Client: Which surface of the target does this nanobody cover?

Consultant: It covers a helix, the loop leading into it, and a neighbouring stretch of turns and strand on the bacterial UPF0235 protein A2945_00530.

Client: Here are the sequences, numbered sequentially along each chain rather than by an antibody scheme.

Target: MKIFVRVKPNAKEERVEKIDPPQGRAGEPHFKVSVKEPPTEGRANWAVERIIGKHFGVPPSRVRIVSGRASREKIVEIM

Starting binder: QVQLVESGGGMVQPGGSLRLSCAASGFTSDYSIDQWVRRAPGKGPEWVSDIATLGGYTWYADSVKGRFTISRDNAKNTLYLQMNSLKPEDTALYYCARIEYSDYYRTRHWGQGTQVTVSS

Predicted structure:
């Protein structure tokens, strides 16, 4: 399963919110993901995989950012 | 440069206990997901447990919940698996792994495995 994620790093609180695609036609799930970690040295990416895993009830090792690792807009695969 | 070394495997009777260790070296970040994965004879790999190295968040496969405990000593950079109430179906080669994060990469590193055999 693939989802689209927009990341807000350095947030005051950790949050996963399902959102509507801004211009999407496919209807694929989009989420806004807030993490407390900074966007450096892979720390935000670590936190994204962890919190998405928590949200979907799967271990973080089954969550992979497959596109946009250096971007706030990411494609995430849940295996 | 980076290295994971498992130890603590062996033979044990059903109902027994073992503690596996995985010593990590050469890693430069504390932001990782560490895991145990096992491979039983004639079977593919089976995920056992994850731990996020910060915050102490843990996850377990249903088959091991309540019997196995993953933990980590951050000062020693060592991952543990405490295995209690062992069953013959727990017989497997146990691997530790670490998922390392950078701005551009996500890389899983593997140890060589340690054998656990549960038999009368």
């Amino acid at each position: 399963m693939k989802i689209f994620v927009r990341v807000k790093p350095n947030a005051k609180e950790e949050r996963v919110e399902k959102i509507d695609p801004p211009q999407g036609r496919a209807g694929e799930p989009h989420f806004k993901v807030s993490v407390k970690e900074p966007p450096t040295e892979g720390r935000a990416n670590w936190a994204v995989e962890r919190i998405i895993g928590k949200h979907f009830g799967v271990p973080p090792s089954r969550v992979r950012i497959v596109s946009g690792r250096a971007s706030r807009e990411k494609i995430v695969e849940i295996m | 440069q980076v290295q994971l070394v498992e130890s603590g495997g062996g033979m044990v009777q059903p109902g027994g206990s073992l503690r596996l260790s995985c010593a990590a070296s050469g890693f430069t970040s504390d932001y990782s997901i560490d895991q145990w994965v096992r491979r039983a004879p004639g079977k593919g790999p089976e995920w056992v447990s994850d731990i996020a190295t910060l915050g102490g968040y843990t996850w377990y496969a249903d088959s091991v919940k309540g019997r196995f405990t993953i933990s980590r000593d951050n000062a020693k950079n060592t991952l543990y698996l405490q295995m209690n109430s062992l069953k013959p179906e727990d017989t497997a080669l146990y691997y530790c792994a670490r998922i390392e994060y950078s701005d551009y990469y996500r890389t899983r590193h593997w140890g060589q495995g340690t054998q656990v055999t549960v038999s009368s």

Consultant: The structures and outcomes we discuss are all computed, and none is a laboratory measurement. Each design is built on the best one so far, the reference, and compared with it.

Client: Is the nanobody a worse binder after D50->L?

Consultant: Yes, it is predicted to bind far worse. In CDR2, D50 rests against the target's P59 and P60 and hydrogen-bonds to both the backbone and side chain of S61. The leucine design has no reliable pose, probably because its side chain cannot make those bonds.

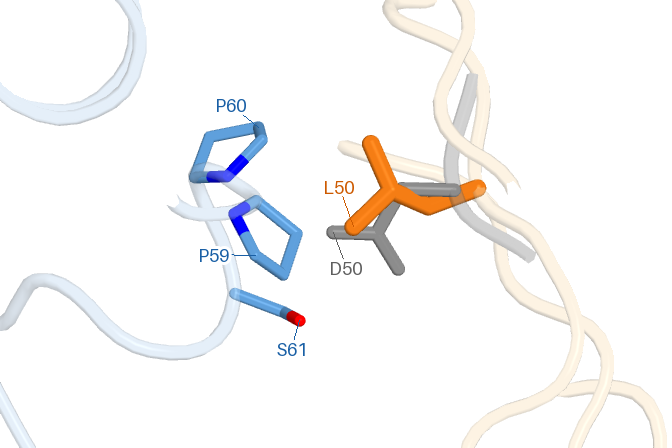
D50->L overlaid on the reference pose, with the old side chain gray, the new one orange and target P59, P60 and S61 blue. Throughout, dashed lines are the polar contacts of just the one model drawn; a bond that most other predictions lack is treated as absent in the text.

Client: Is D103->E bad news for binding?

Consultant: No, the prediction is neutral, so D103 stays. This CDR3 aspartate hydrogen-bonds to the backbone of target E41 and G42, whereas the longer glutamate only grazes that loop and its surroundings. Those bonds seem dispensable.

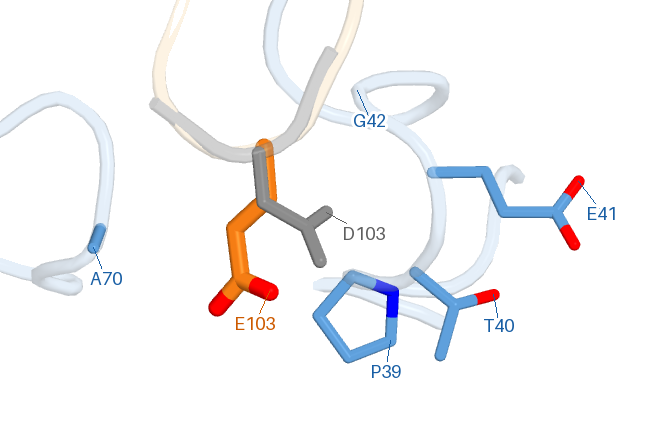
D103->E beside target T40, E41, G42 and A70.

Client: Does D50->Y strengthen binding?

Consultant: No, predicted binding gets much weaker, and the binder cannot be placed with confidence. Tyrosine has a hydroxyl yet fares as leucine does, suggesting that target S61 needs a compact hydrogen-bond acceptor opposite it.

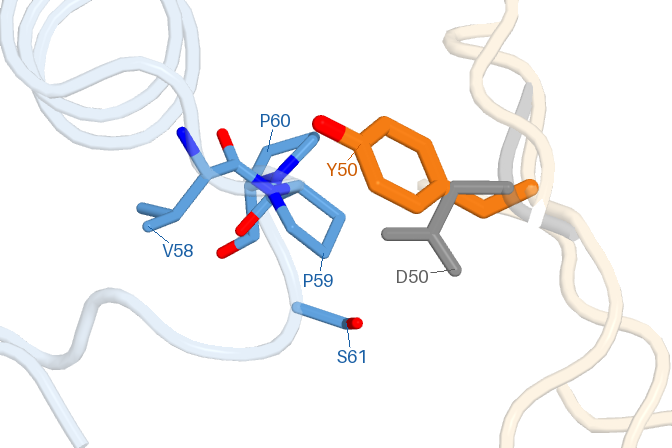
D50->Y overlaid on the reference pose, near target V58, P59, P60 and S61.

Client: Should the I33->L design bind worse than the reference?

Consultant: Yes, it is expected to bind worse. I33 in CDR1 touches both W46 and P60 of the target, and with leucine the pose becomes uncertain. The two side chains are equal in size, so the position of the branch may matter.

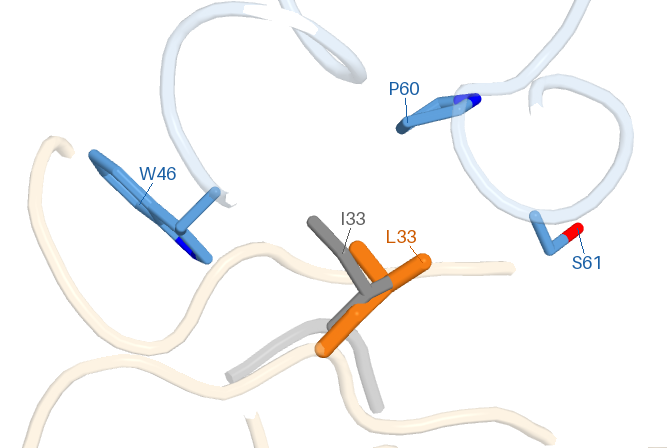
I33->L with target W46, P60 and S61.

Client: Does I33->V compromise recognition of the target?

Consultant: No, modelled recognition is about the same, and I33 stays. Valine keeps the contact with target P60 but loses W46, while binder R108 is no longer near the like-charged target R64. Valine and isoleucine both branch next to the backbone, which may be what leucine lacks here.

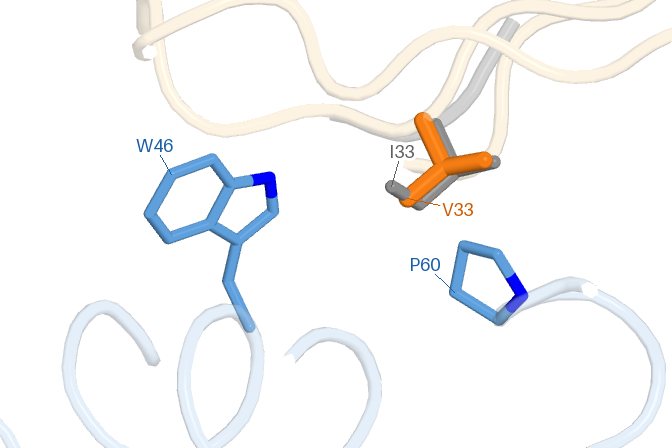
I33->V with target W46 and P60.

Client: Does Y101->V make this a worse binder than the reference?

Consultant: No, it should bind about equally, so Y101 remains. This CDR3 tyrosine lies against target G42, N45, W46 and E49 and hydrogen-bonds to E49. Valine gives up G42 and that bond, and binder I33 loses target W46. New backbone hydrogen bonds from binder S102 to target N45 and R69 may compensate.

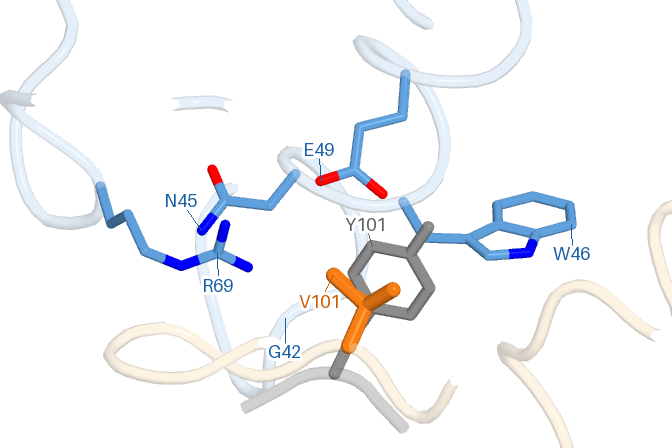
Y101->V among target G42, N45, W46, E49 and R69.

Client: And is Y101->L bad news?

Consultant: Yes, predicted binding suffers badly. No dependable pose emerges to show what replaces the tyrosine's contacts. Since valine is tolerated, losing the ring or hydroxyl cannot be the whole explanation, and leucine's shape may fit poorly against the helix.

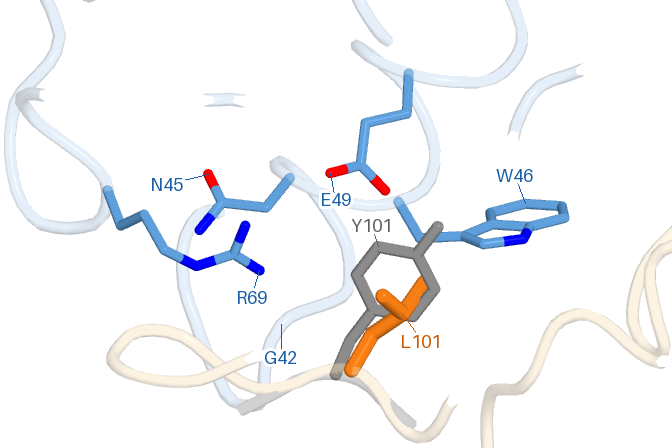
Y101->L among target G42, N45, W46, E49 and R69.

Client: Does T53->S strengthen binding?

Consultant: Yes, it greatly strengthens predicted binding, and this design becomes the reference. T53 in CDR2 has no steady contact with the target, and serine, one methyl group smaller, only brushes target W46. The contacts do not explain the gain.

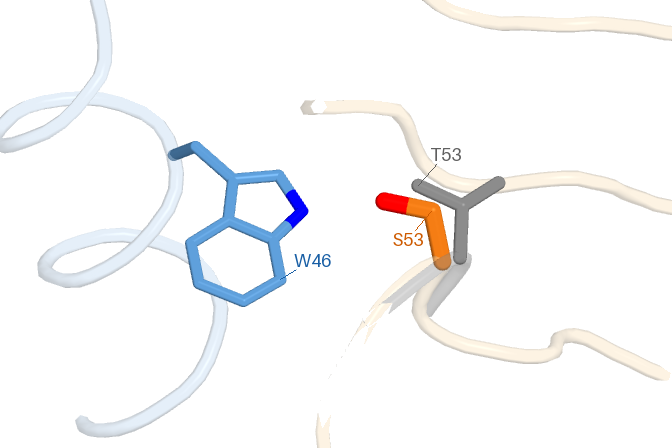
T53->S near target W46.

Client: Should we expect Y31->V to bind worse than this reference?

Consultant: Yes, it is predicted to be worse. Y31 in CDR1 lies against target R43 and W46. Valine still touches both, but binder D50 loses its packing against target P59 and P60. The smaller side chain may let the binder sit differently.

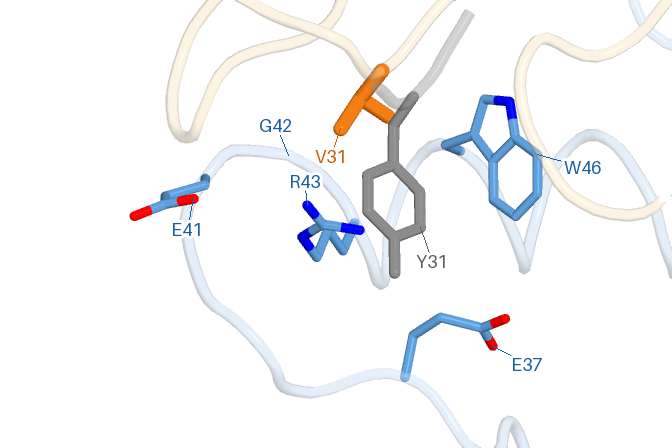
Y31->V with target E37, R43 and W46.

Client: Does Y31->D compromise recognition?

Consultant: Yes, severely in the prediction, which finds no convincing pose. Aspartate lacks a broad ring to lay against target R43 and W46, and its charge may be unwelcome near target E37.

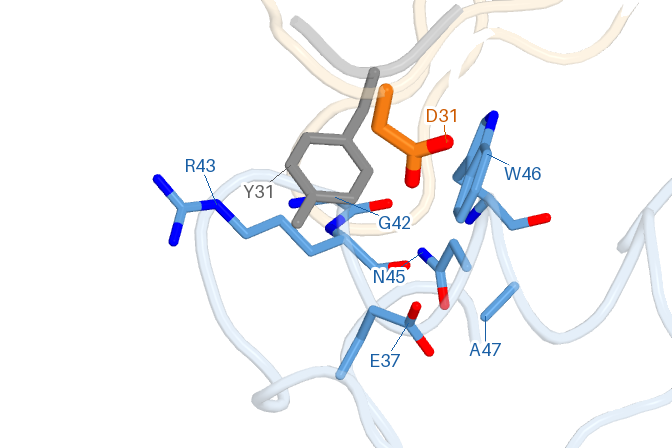
Y31->D overlaid on the reference pose, near target E37, R43 and W46.

Client: Is the binder worse after W59->Y?

Consultant: Yes, it is expected to bind worse. W59 in CDR2 spans target R50, P59 and P60. Tyrosine instead meets G57, V58 and P59, and binder Y57 gains contact with target K54. The single ring apparently covers this patch less well.

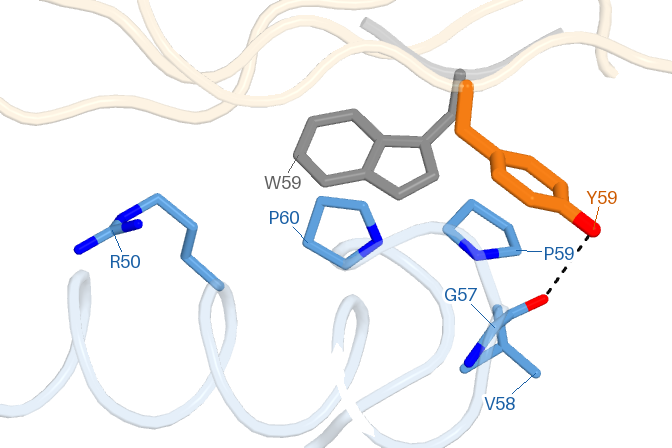
W59->Y with target R50, G57, V58, P59 and P60.

Client: Is I99->L bad news for binding?

Consultant: No, good news: predicted binding rises, and L99 joins S53 in the reference. Both side chains at this CDR3 position sit against target S61, and binder D103 loses its bond to the backbone of target G42. Leucine may fit more comfortably, but the contacts show no clear reason.

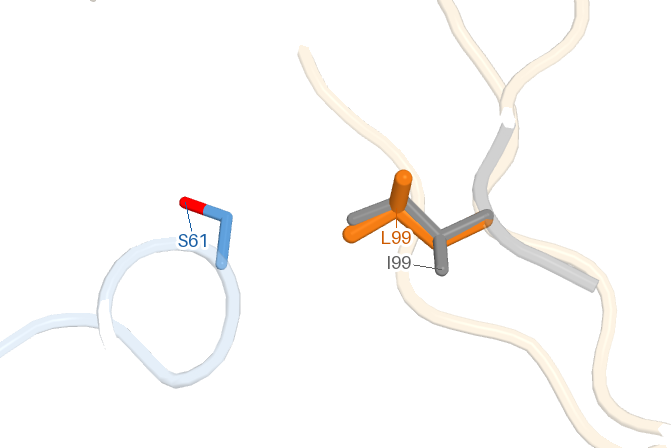
I99->L beside target S61.

Client: Does R106->L strengthen binding?

Consultant: No, computed binding gets far weaker. R106 in CDR3 forms a salt bridge with target E49 and hydrogen-bonds to the backbone of P60, S61 and V63. Leucine's side chain can do neither, which probably explains why its pose is uncertain.

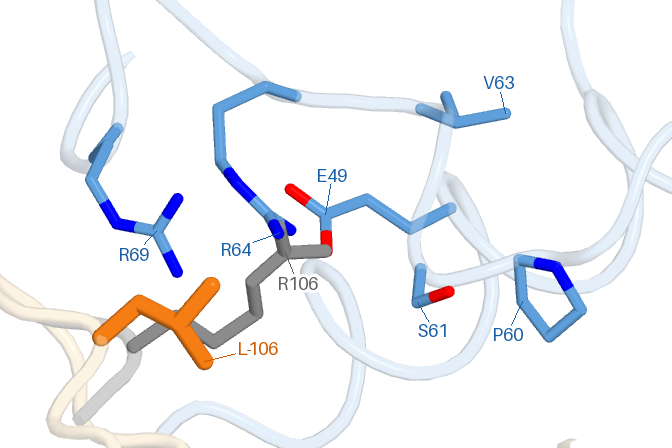
R106->L with target E49, P60, S61 and V63.

Client: Should the Y57->D design bind worse than the reference?

Consultant: No, it is predicted to bind better, and D57 is carried forward. In CDR2, Y57 leans on target R50, whereas aspartate forms salt bridges with both R50 and K54. Nearby, binder A52 picks up R50, and binder W59 trades R50 for K54. A negative charge appears to suit this positive side of the helix.

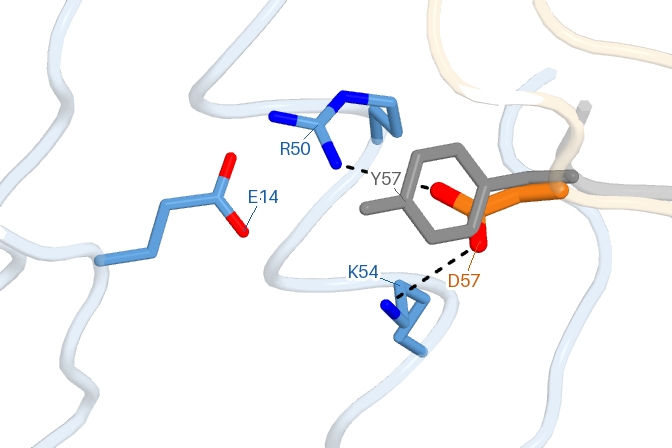
Y57->D with target E14, R50 and K54.

Client: Does Y105->D compromise recognition?

Consultant: No, predicted recognition is essentially unaffected, and Y105 stays. Either residue at this CDR3 position makes only glancing contact with target R69. Putting an acid near an arginine seems to add little when no salt bridge forms.

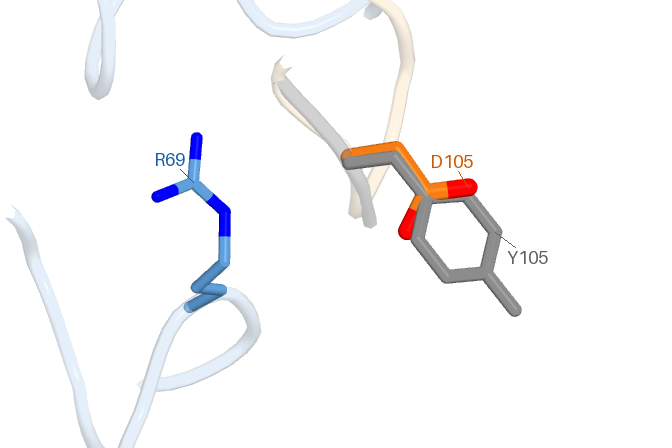
Y105->D near target R69.

Client: Does W59->L leave a worse binder than the reference?

Consultant: Yes, it is modelled as far worse. W59 now covers target K54, P59 and P60 and hydrogen-bonds to the backbone of V58. Leucine reaches only V58 and P59, without the bond, and binder D57 stops packing against target K54. Together with the tyrosine result, this suggests a need for a large aromatic surface.

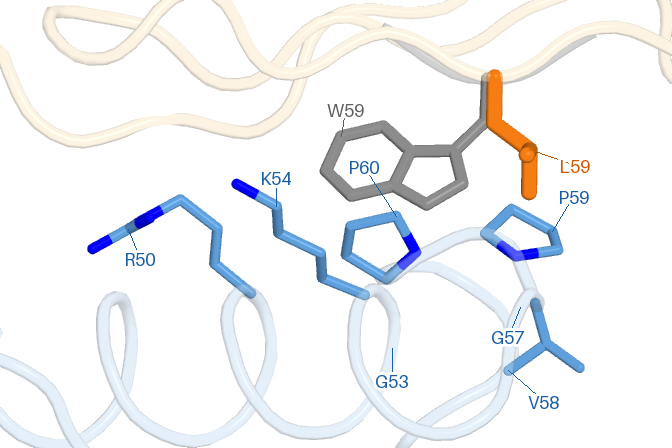
W59->L with target K54, V58, P59 and P60.

Client: Is R106->M bad news?

Consultant: Yes, predicted binding suffers greatly. Methionine loses the salt bridge to target E49 and the backbone bonds, and merely skims target R69. Binder D103 regains its bond to target G42, to little apparent benefit. A long, flexible chain seems no replacement for arginine's charged tip.

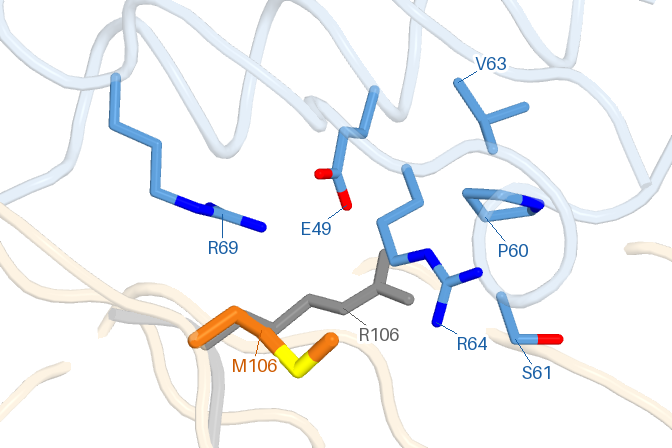
R106->M with target E49, P60, S61, V63 and R69.

Client: Does Y31->W strengthen binding?

Consultant: No, binding is predicted to be much weaker. In this reference Y31 nestles against target E37, R43 and W46, while tryptophan yields no trustworthy pose. It may be too bulky, and as valine and aspartate also lose ground, the site seems to prefer tyrosine's size and shape.

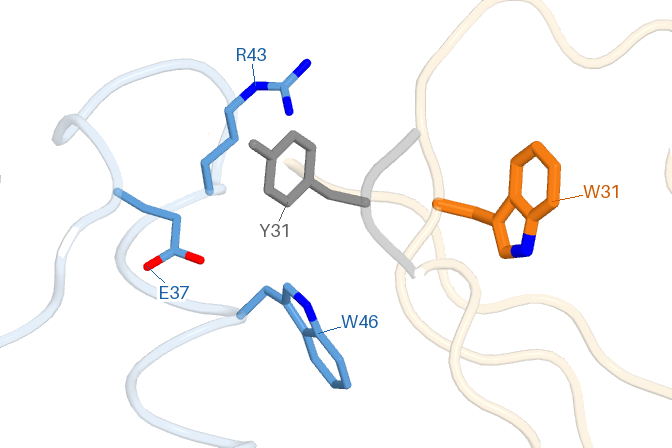
Y31->W with target E37, R43 and W46.

Client: Does L54->I compromise recognition?

Consultant: No, computed recognition is about the same, so L54 stays. Both residues at this CDR2 position rest on target W46, which seems to accept either hydrophobic shape here.

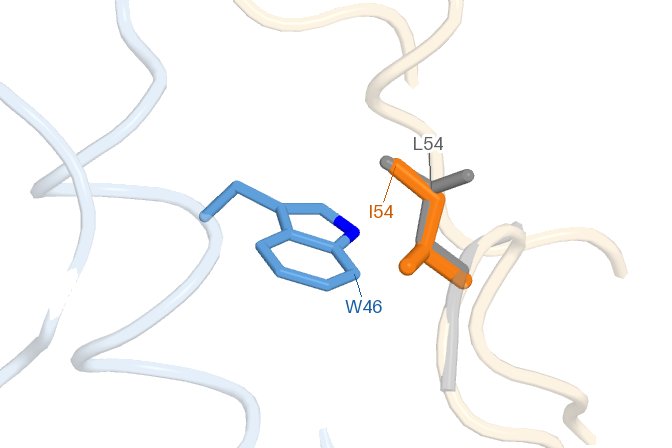
L54->I beside target W46.

Client: Which design is best overall?

Consultant: The one carrying T53->S/Y57->D/I99->L. It is predicted to bind far better than the starting binder, with a confidently modelled interface.

Its sequence is: QVQLVESGGGMVQPGGSLRLSCAASGFTSDYSIDQWVRRAPGKGPEWVSDIASLGGDTWYADSVKGRFTISRDNAKNTLYLQMNSLKPEDTALYYCARLEYSDYYRTRHWGQGTQVTVSS

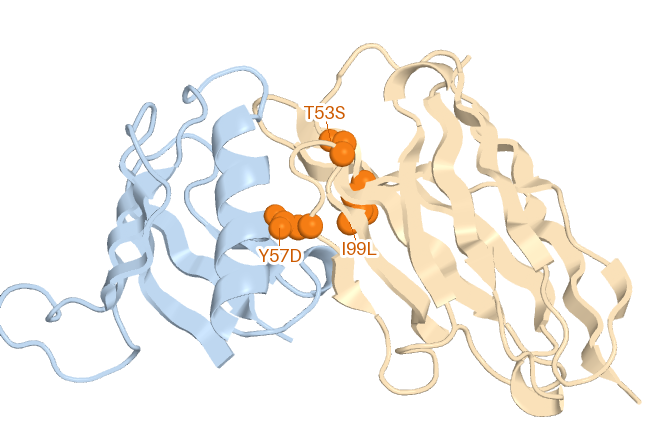
The whole final complex, with the target pale blue, the binder pale orange and the side chains of T53->S/Y57->D/I99->L as orange spheres.

Client: What does this target want from a binder?

Consultant: The predictions favor two polar anchors: binder D50, bonding to target S61, and binder R106, linking target E49 with the backbone of P60, S61 and V63. They also favor particular aromatics, with binder Y31 against target R43 and W46, and binder W59 across target P59 and P60. An aspartate at binder position 57 suits the target's R50 and K54. Serine at 53 and leucine at 99 are preferred too, though their contacts do not say why.

There is some freedom elsewhere in the binder. Position 33 accepts isoleucine or valine, 101 tyrosine or valine, 54 leucine or isoleucine, 103 either acid, and 105 tyrosine or aspartate. The predictions argue against hydrophobic replacements for the polar anchors, a smaller residue at 59, a smaller or bulkier one at 31, and leucine at 33 or 101.